Client: An arginine sits beside a phenylalanine on a strand of my target, an acyl-ACP thioesterase-like C-terminal domain-containing protein from Sulfurimonas sp.

Target: MDVNEKIDPITKGIYHKEFHVNRFDIDTYQHVNNIRYLQWMTESIPDDIADHYFMQSLNGRFINEAQQNDVMISCTNPLDEPGHFEHSIRSGNEGHFCAAARTIWKKKV

Starting minibinder: NPKEAYKDENGDQEVVVELEQKDGKFIMKFIDKKGNKIVKEIPSKNDLKKVLEIIDEALKELQ

In silico complex, binder last:
Amino acid sequence: MDVNEKIDPITKGIYHKEFHVNRFDIDTYQHVNNIRYLQWMTESIPDDIADHYFMQSLNGRFINEAQQNDVMISCTNPLDEPGHFEHSIRSGNEGHFCAAARTIWKKKV
Amino acid sequence: NPKEAYKDENGDQEVVVELEQKDGKFIMKFIDKKGNKIVKEIPSKNDLKKVLEIIDEALKELQ
Repeated sequence: MDVNEKIDPITKGIYHKEFHVNRFDIDTYQHVNNIRYLQWMTESIPDDIADHYFMQSLNGRFINEAQQNDVMISCTNPLDEPGHFEHSIRSGNEGHFCAAARTIWKKKV
Repeated sequence: NPKEAYKDENGDQEVVVELEQKDGKFIMKFIDKKGNKIVKEIPSKNDLKKVLEIIDEALKELQ
């Protein structure tokens, strides 16, 4: 995987979920913990993949910070190669992107 | 395409995470766009919650 590859956030996904940013998602500096963006992205993956595949790779970019009480919109699309996905997290209140990623999933042994 | 696609100019964090299996162990490699590398042994590739926790630890080390 090339660290120089730019990851553009997708604006629409076949799979999507909304998540509210609550007080426990935010650290003492008013920043959403990066693990929350990763969790929100993986929650948009189809259950069949989540149950039978492991994440072999993640190529991710954290772009803008979410605020408390915002709604995070997690979008996920399958890419042409099986087990490959694109992801974005965007602010429902402000419209800007907070994170983007590509993930590769392989079958569990 | 978009000229705002520059890496790291506004403090954006980019990271590549890859899982390898070597000698019966699972090793996770973390590489940022500056070439900094962290390697962590993980107990299982199948526990997504634990995998994400280890990624979070590494992201904090790369900051």

How do they meet?

Consultant: The binder's second strand pairs with the target's strand from Gln56 to Phe62, passing that arginine, Arg61. Its helix lies against the target's Ile35, Leu38, Gln39 and Thr42. All structures and binding effects here are computed, not measured, and may be mistaken. Mutated residues are the binder's, and the partners they touch are the target's.

Client: The first trial is E14R with L19I. Glu14 forms a salt bridge with Arg61, and Leu19 pairs with Gln56.

Consultant: That is a predicted gain, so this becomes the parent sequence, the baseline for further trials. Arg14 packs against Arg61 and hydrogen-bonds to Asn59 and the backbones of Glu5 and Gly60, which may outweigh the lost bridge. Ile19 adds contact with Met55, so either mutation could contribute.

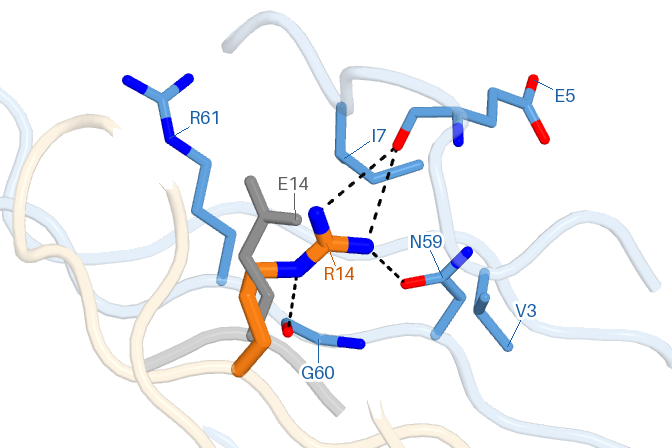
E14R near the target's Glu5, Asn59, Gly60 and Arg61, with the old side chain gray, the new orange and the target blue. In every panel, a dashed line is a polar contact in that particular model; the discussion ignores those that don't recur across predictions.

Client: What about D8E and L59F? Asp8 grazes Arg61, while helix residue Leu59 rests on Asn34 and Phe62.

Consultant: The pair ranks lower. Glu8 finds no stable partner and Phe59 keeps only Phe62, perhaps because a rigid ring fits less well.

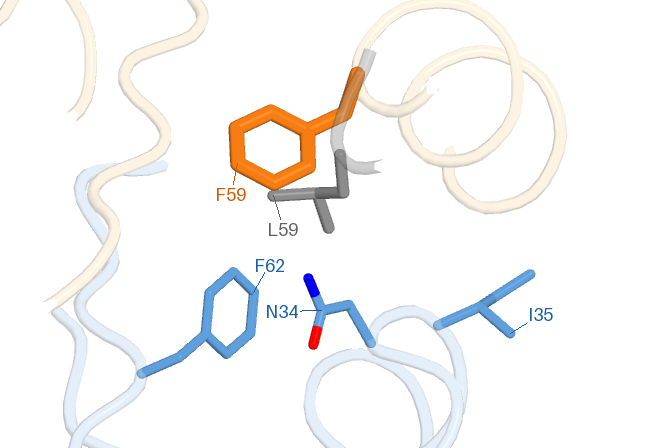
L59F with the target's Asn34, Ile35 and Phe62.

Client: L52H and D56E alter the helix, where both old residues touch Ile35 and Leu52 also meets Gln39.

Consultant: Predicted affinity is far lower. Glu56 stays on Ile35, but His52 leaves it and hydrogen-bonds to Thr42. A polar ring may be poor cover for this greasy patch.

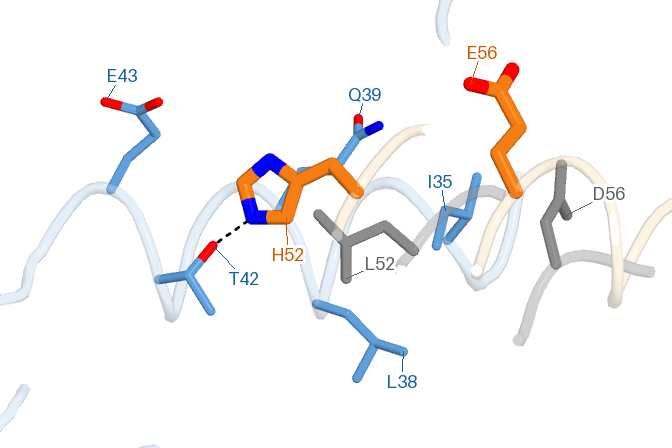
L52H and D56E with the target's Ile35, Gln39 and Thr42.

Client: And Y6E, E18D and L59A? Tyr6 hydrogen-bonds to Val3's backbone, Glu18 touches Met1, and Leu59 covers Asn34 and Phe62.

Consultant: They are expected to hurt, and the pose shifts. Asp18 retains Met1, but Glu6 and Ala59 hold nothing steadily, probably for lack of reach.

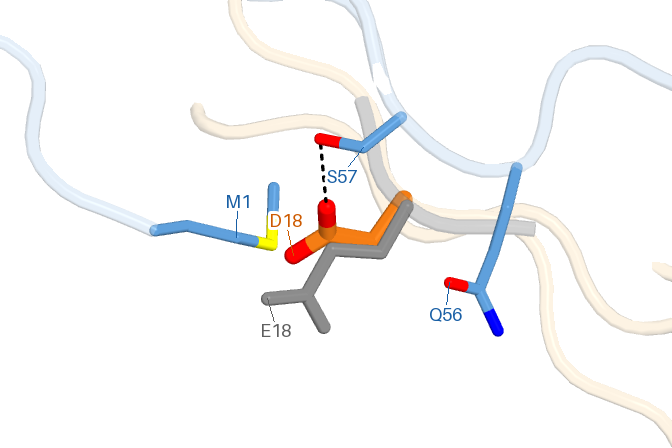
E18D with the target's Met1, Gln56 and Ser57.

Client: Take Q13W with D56N. Gln13 hydrogen-bonds to Asn34 and pairs with Phe62, and Asp56 touches Ile35.

Consultant: The ranking is essentially unchanged. Trp13 keeps Phe62 and Asn56 keeps Ile35, suggesting that the Asn34 bond and the charge at binder position 56 are dispensable.

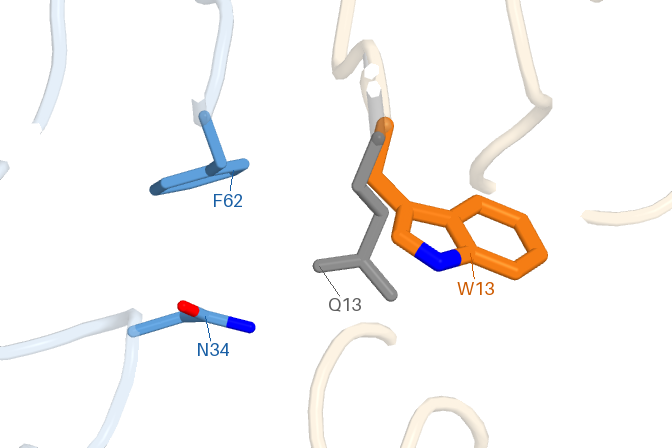
Q13W with the target's Asn34 and Phe62.

Client: What do D12I and V15Y do? Asp12 makes a salt bridge with Arg61, while Val15 pairs with Gly60 and contacts Phe62.

Consultant: They bring a large predicted loss. Ile12 trades the bridge for contact with Ile63. Tyr15 spreads from Leu38 to Phe62, but the binder's Arg14 loses its bond to Gly60, so the ring may crowd the paired strands.

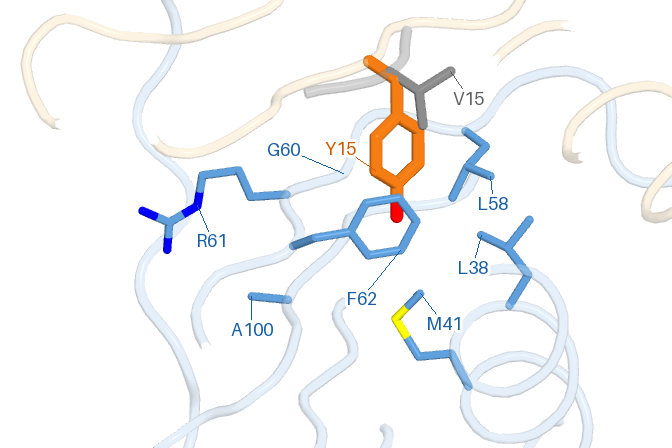
V15Y with the target's Leu38, Leu58, Gly60 and Phe62.

Client: How about D12Y and V17T, given Asp12's bridge to Arg61 and Val17's backbone pairing with Leu58?

Consultant: That design is predicted to bind worse. Tyr12 lies against Arg61 and Ile63 but offers no countercharge. Thr17 stays paired while bringing a hydroxyl near hydrophobic Leu58. Either could be costly.

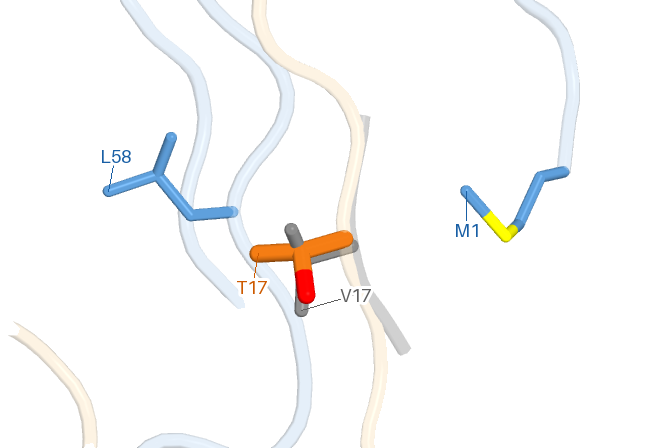
V17T with the target's Met1 and Leu58.

Client: V15A and E18N shrink residues that contact Gly60 and Phe62, and Met1, respectively.

Consultant: Predicted affinity is lower. Asn18 retains Met1, but the pose shifts: Ala15 pairs with Phe62 instead of Gly60, and the Arg61 bridge disappears. Valine, which favors strands, may help keep them in register.

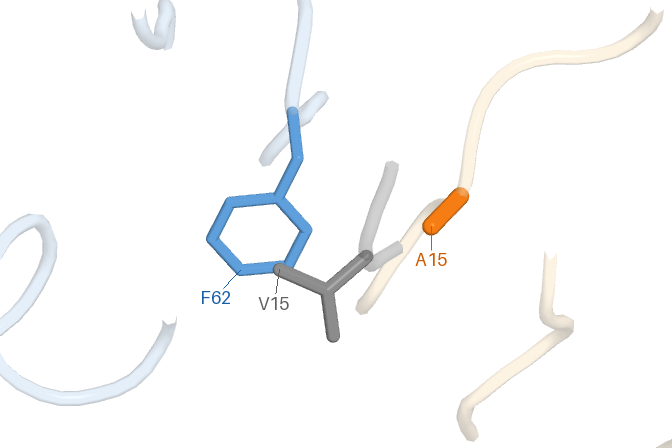
V15A near the target's Phe62, with the old binder laid onto the new pose.

Client: Consider D8K, V15I and D56Q. Asp8 brushes Arg61, Val15 meets Gly60 and Phe62, and Asp56 sits on Ile35.

Consultant: Together they rank lower. Lys8 only skims Asn64, Ile15 stays paired and Gln56 on the binder retains Ile35. Some packing on Met55 and Asn34 goes, but the contacts single out no cause.

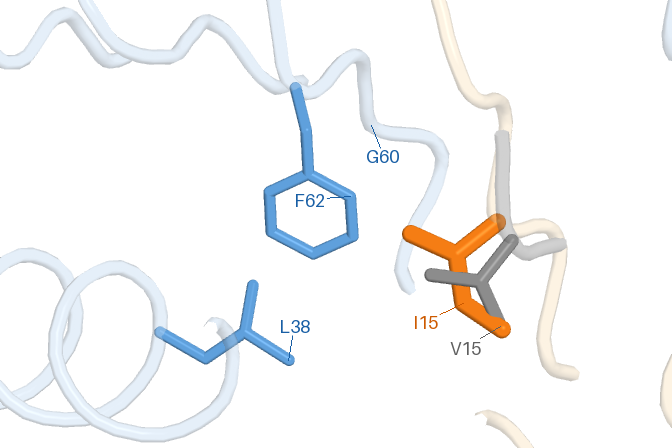
V15I with the target's Leu38, Gly60 and Phe62.

Client: And V15K with Q21N? Val15 lies by Gly60 and Phe62, while Gln21 hardly reaches Phe54 and Val109.

Consultant: These are expected to hurt badly. The register slips, pairing Lys15 with Phe62 and Asn21 with Gln56, and the Arg61 bridge breaks. A long, charged side chain probably suits valine's nonpolar spot poorly.

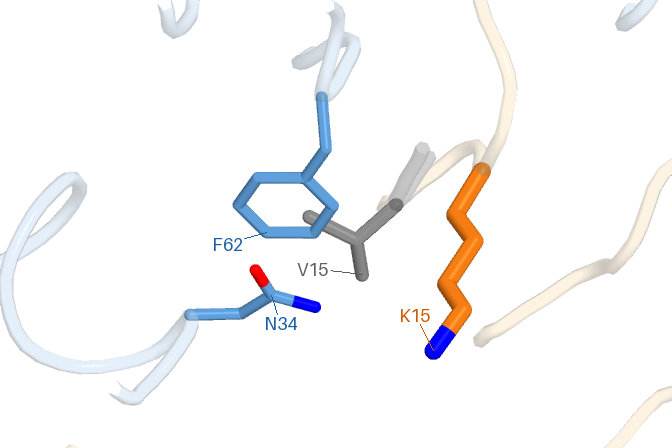
V15K near the target's Asn34 and Phe62, with the old binder laid onto the new pose.

Client: V15E with I55P changes that same valine and a helix residue resting on Ile35.

Consultant: The design ranks far lower, and no reliable pose emerges. Burying a charge is costly and proline disrupts helices, so either may be responsible.

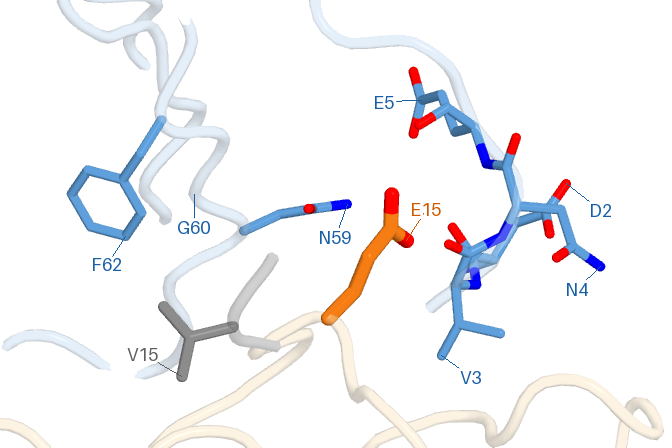
V15E near the target's Asn59, Gly60 and Phe62, with the variant laid onto the earlier pose.

Client: What of Q13L and L52F? Gln13 contacts Asn34 and Phe62, and Leu52 contacts Ile35 and Gln39.

Consultant: Predicted affinity holds about level. Leu13 keeps Phe62, and Phe52 adds Leu38, Thr42 and Met55. There seems to be room for a nonpolar ring, though contacts lost elsewhere may offset it.

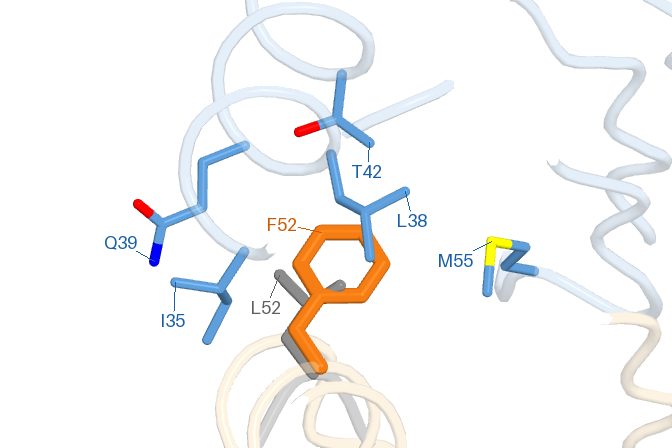
L52F with the target's Ile35, Leu38, Gln39, Thr42 and Met55.

Client: Then R14A and V51L? Arg14 bonds to Glu5, Asn59 and Gly60, whereas Val51 scarcely meets Met55.

Consultant: The predicted loss is large, and the binder adopts a different pose. Ala14 touches Ile63 and Leu51 has no lasting partner. Losing the arginine's hydrogen bonds plausibly removes an anchor.

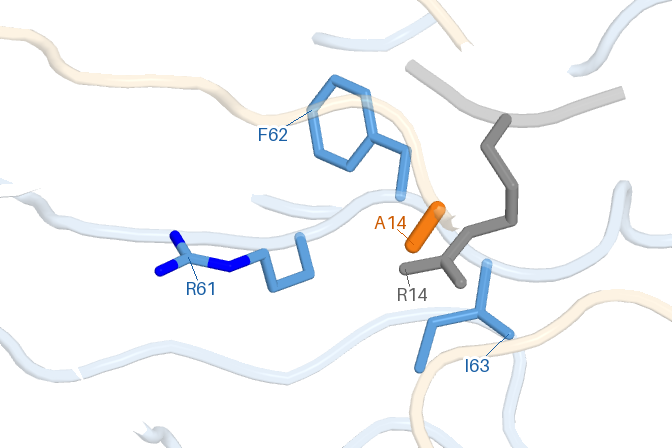
R14A near the target's Arg61, Phe62 and Ile63, with the old binder laid onto the new pose.

Client: How do Q13L, K34N and L62S fare? Gln13 meets Asn34 and Phe62, while the binder's Lys34 and Leu62 have no steady target contact.

Consultant: The trio ranks higher and becomes the parent sequence. Leu13 retains Phe62, the other two remain unengaged, and the binder's Leu59 gains Ile35. These contacts do little to explain the gain.

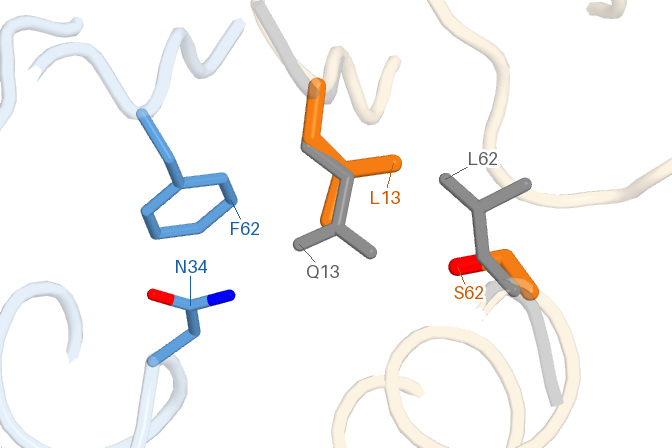
Q13L and L62S with the target's Asn34 and Phe62.

Client: F26P and I31F are on the binder's third strand, where Phe26 touches Phe54 and Ile31 touches Val3.

Consultant: They are predicted to bind better and are carried forward. Pro26 leaves Phe54, which the binder's Lys45 now meets, and Phe31 spans Met1 and Val3. The broader hydrophobic cover may help, though neither mutation is tested alone.

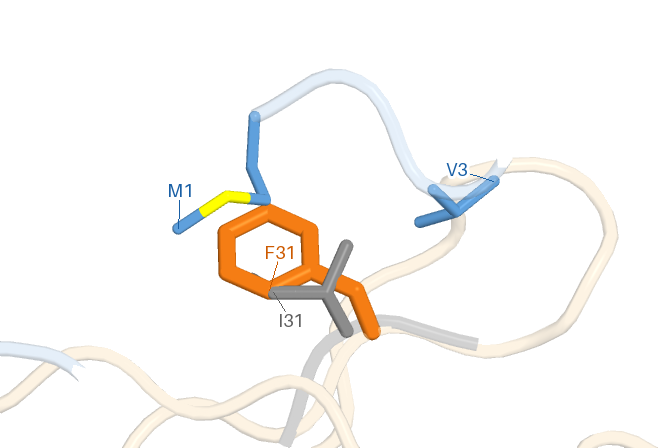
I31F with the target's Met1 and Val3.

Client: And E18D with G35K? Glu18 rests on Met1, and Gly35 just brushes Val3.

Consultant: That is a predicted loss. Lys35 reaches Val3, but Asp18 only grazes Met1 and the binder's Phe31 loses it. Looser packing around Met1 may be the reason.

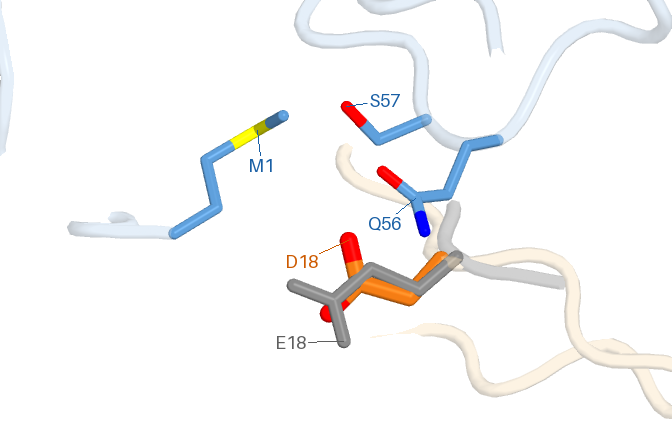
E18D with the target's Met1, Gln56 and Ser57.

Client: Which design is best overall?

Consultant: The one combining Q13L, E14R, L19I, F26P, I31F, K34N and L62S. It ranks far higher than the start, with a confidently predicted interface.

Final sequence: NPKEAYKDENGDLRVVVEIEQKDGKPIMKFFDKNGNKIVKEIPSKNDLKKVLEIIDEALKESQ

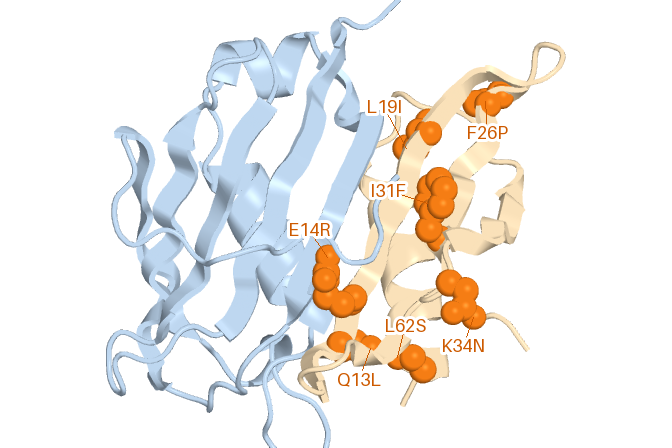
The final complex, target pale blue and binder pale orange, with changed side chains as orange spheres.

Client: So what does this target want?

Consultant: The predictions favor a strand paired in register with the target's Gln56, Leu58, Gly60 and Phe62. Along it, they favor an acidic Asp12 facing Arg61, a hydrogen-bonding Arg14, and compact, nonpolar Val15 and Val17, while binder position 13 is permissive. The binder's hydrophobic Leu48, Leu52, Ile55 and Leu59 cover the target's helix, and Phe31 and Glu18 rest on Met1.

Since mutations come in groups, individual effects are inferred. Still, the predictions argue against removing the charges at binder positions 12 and 14, replacing Val15, shortening Glu18, swapping Leu59 for alanine or phenylalanine, or putting histidine at 52 or proline at 55.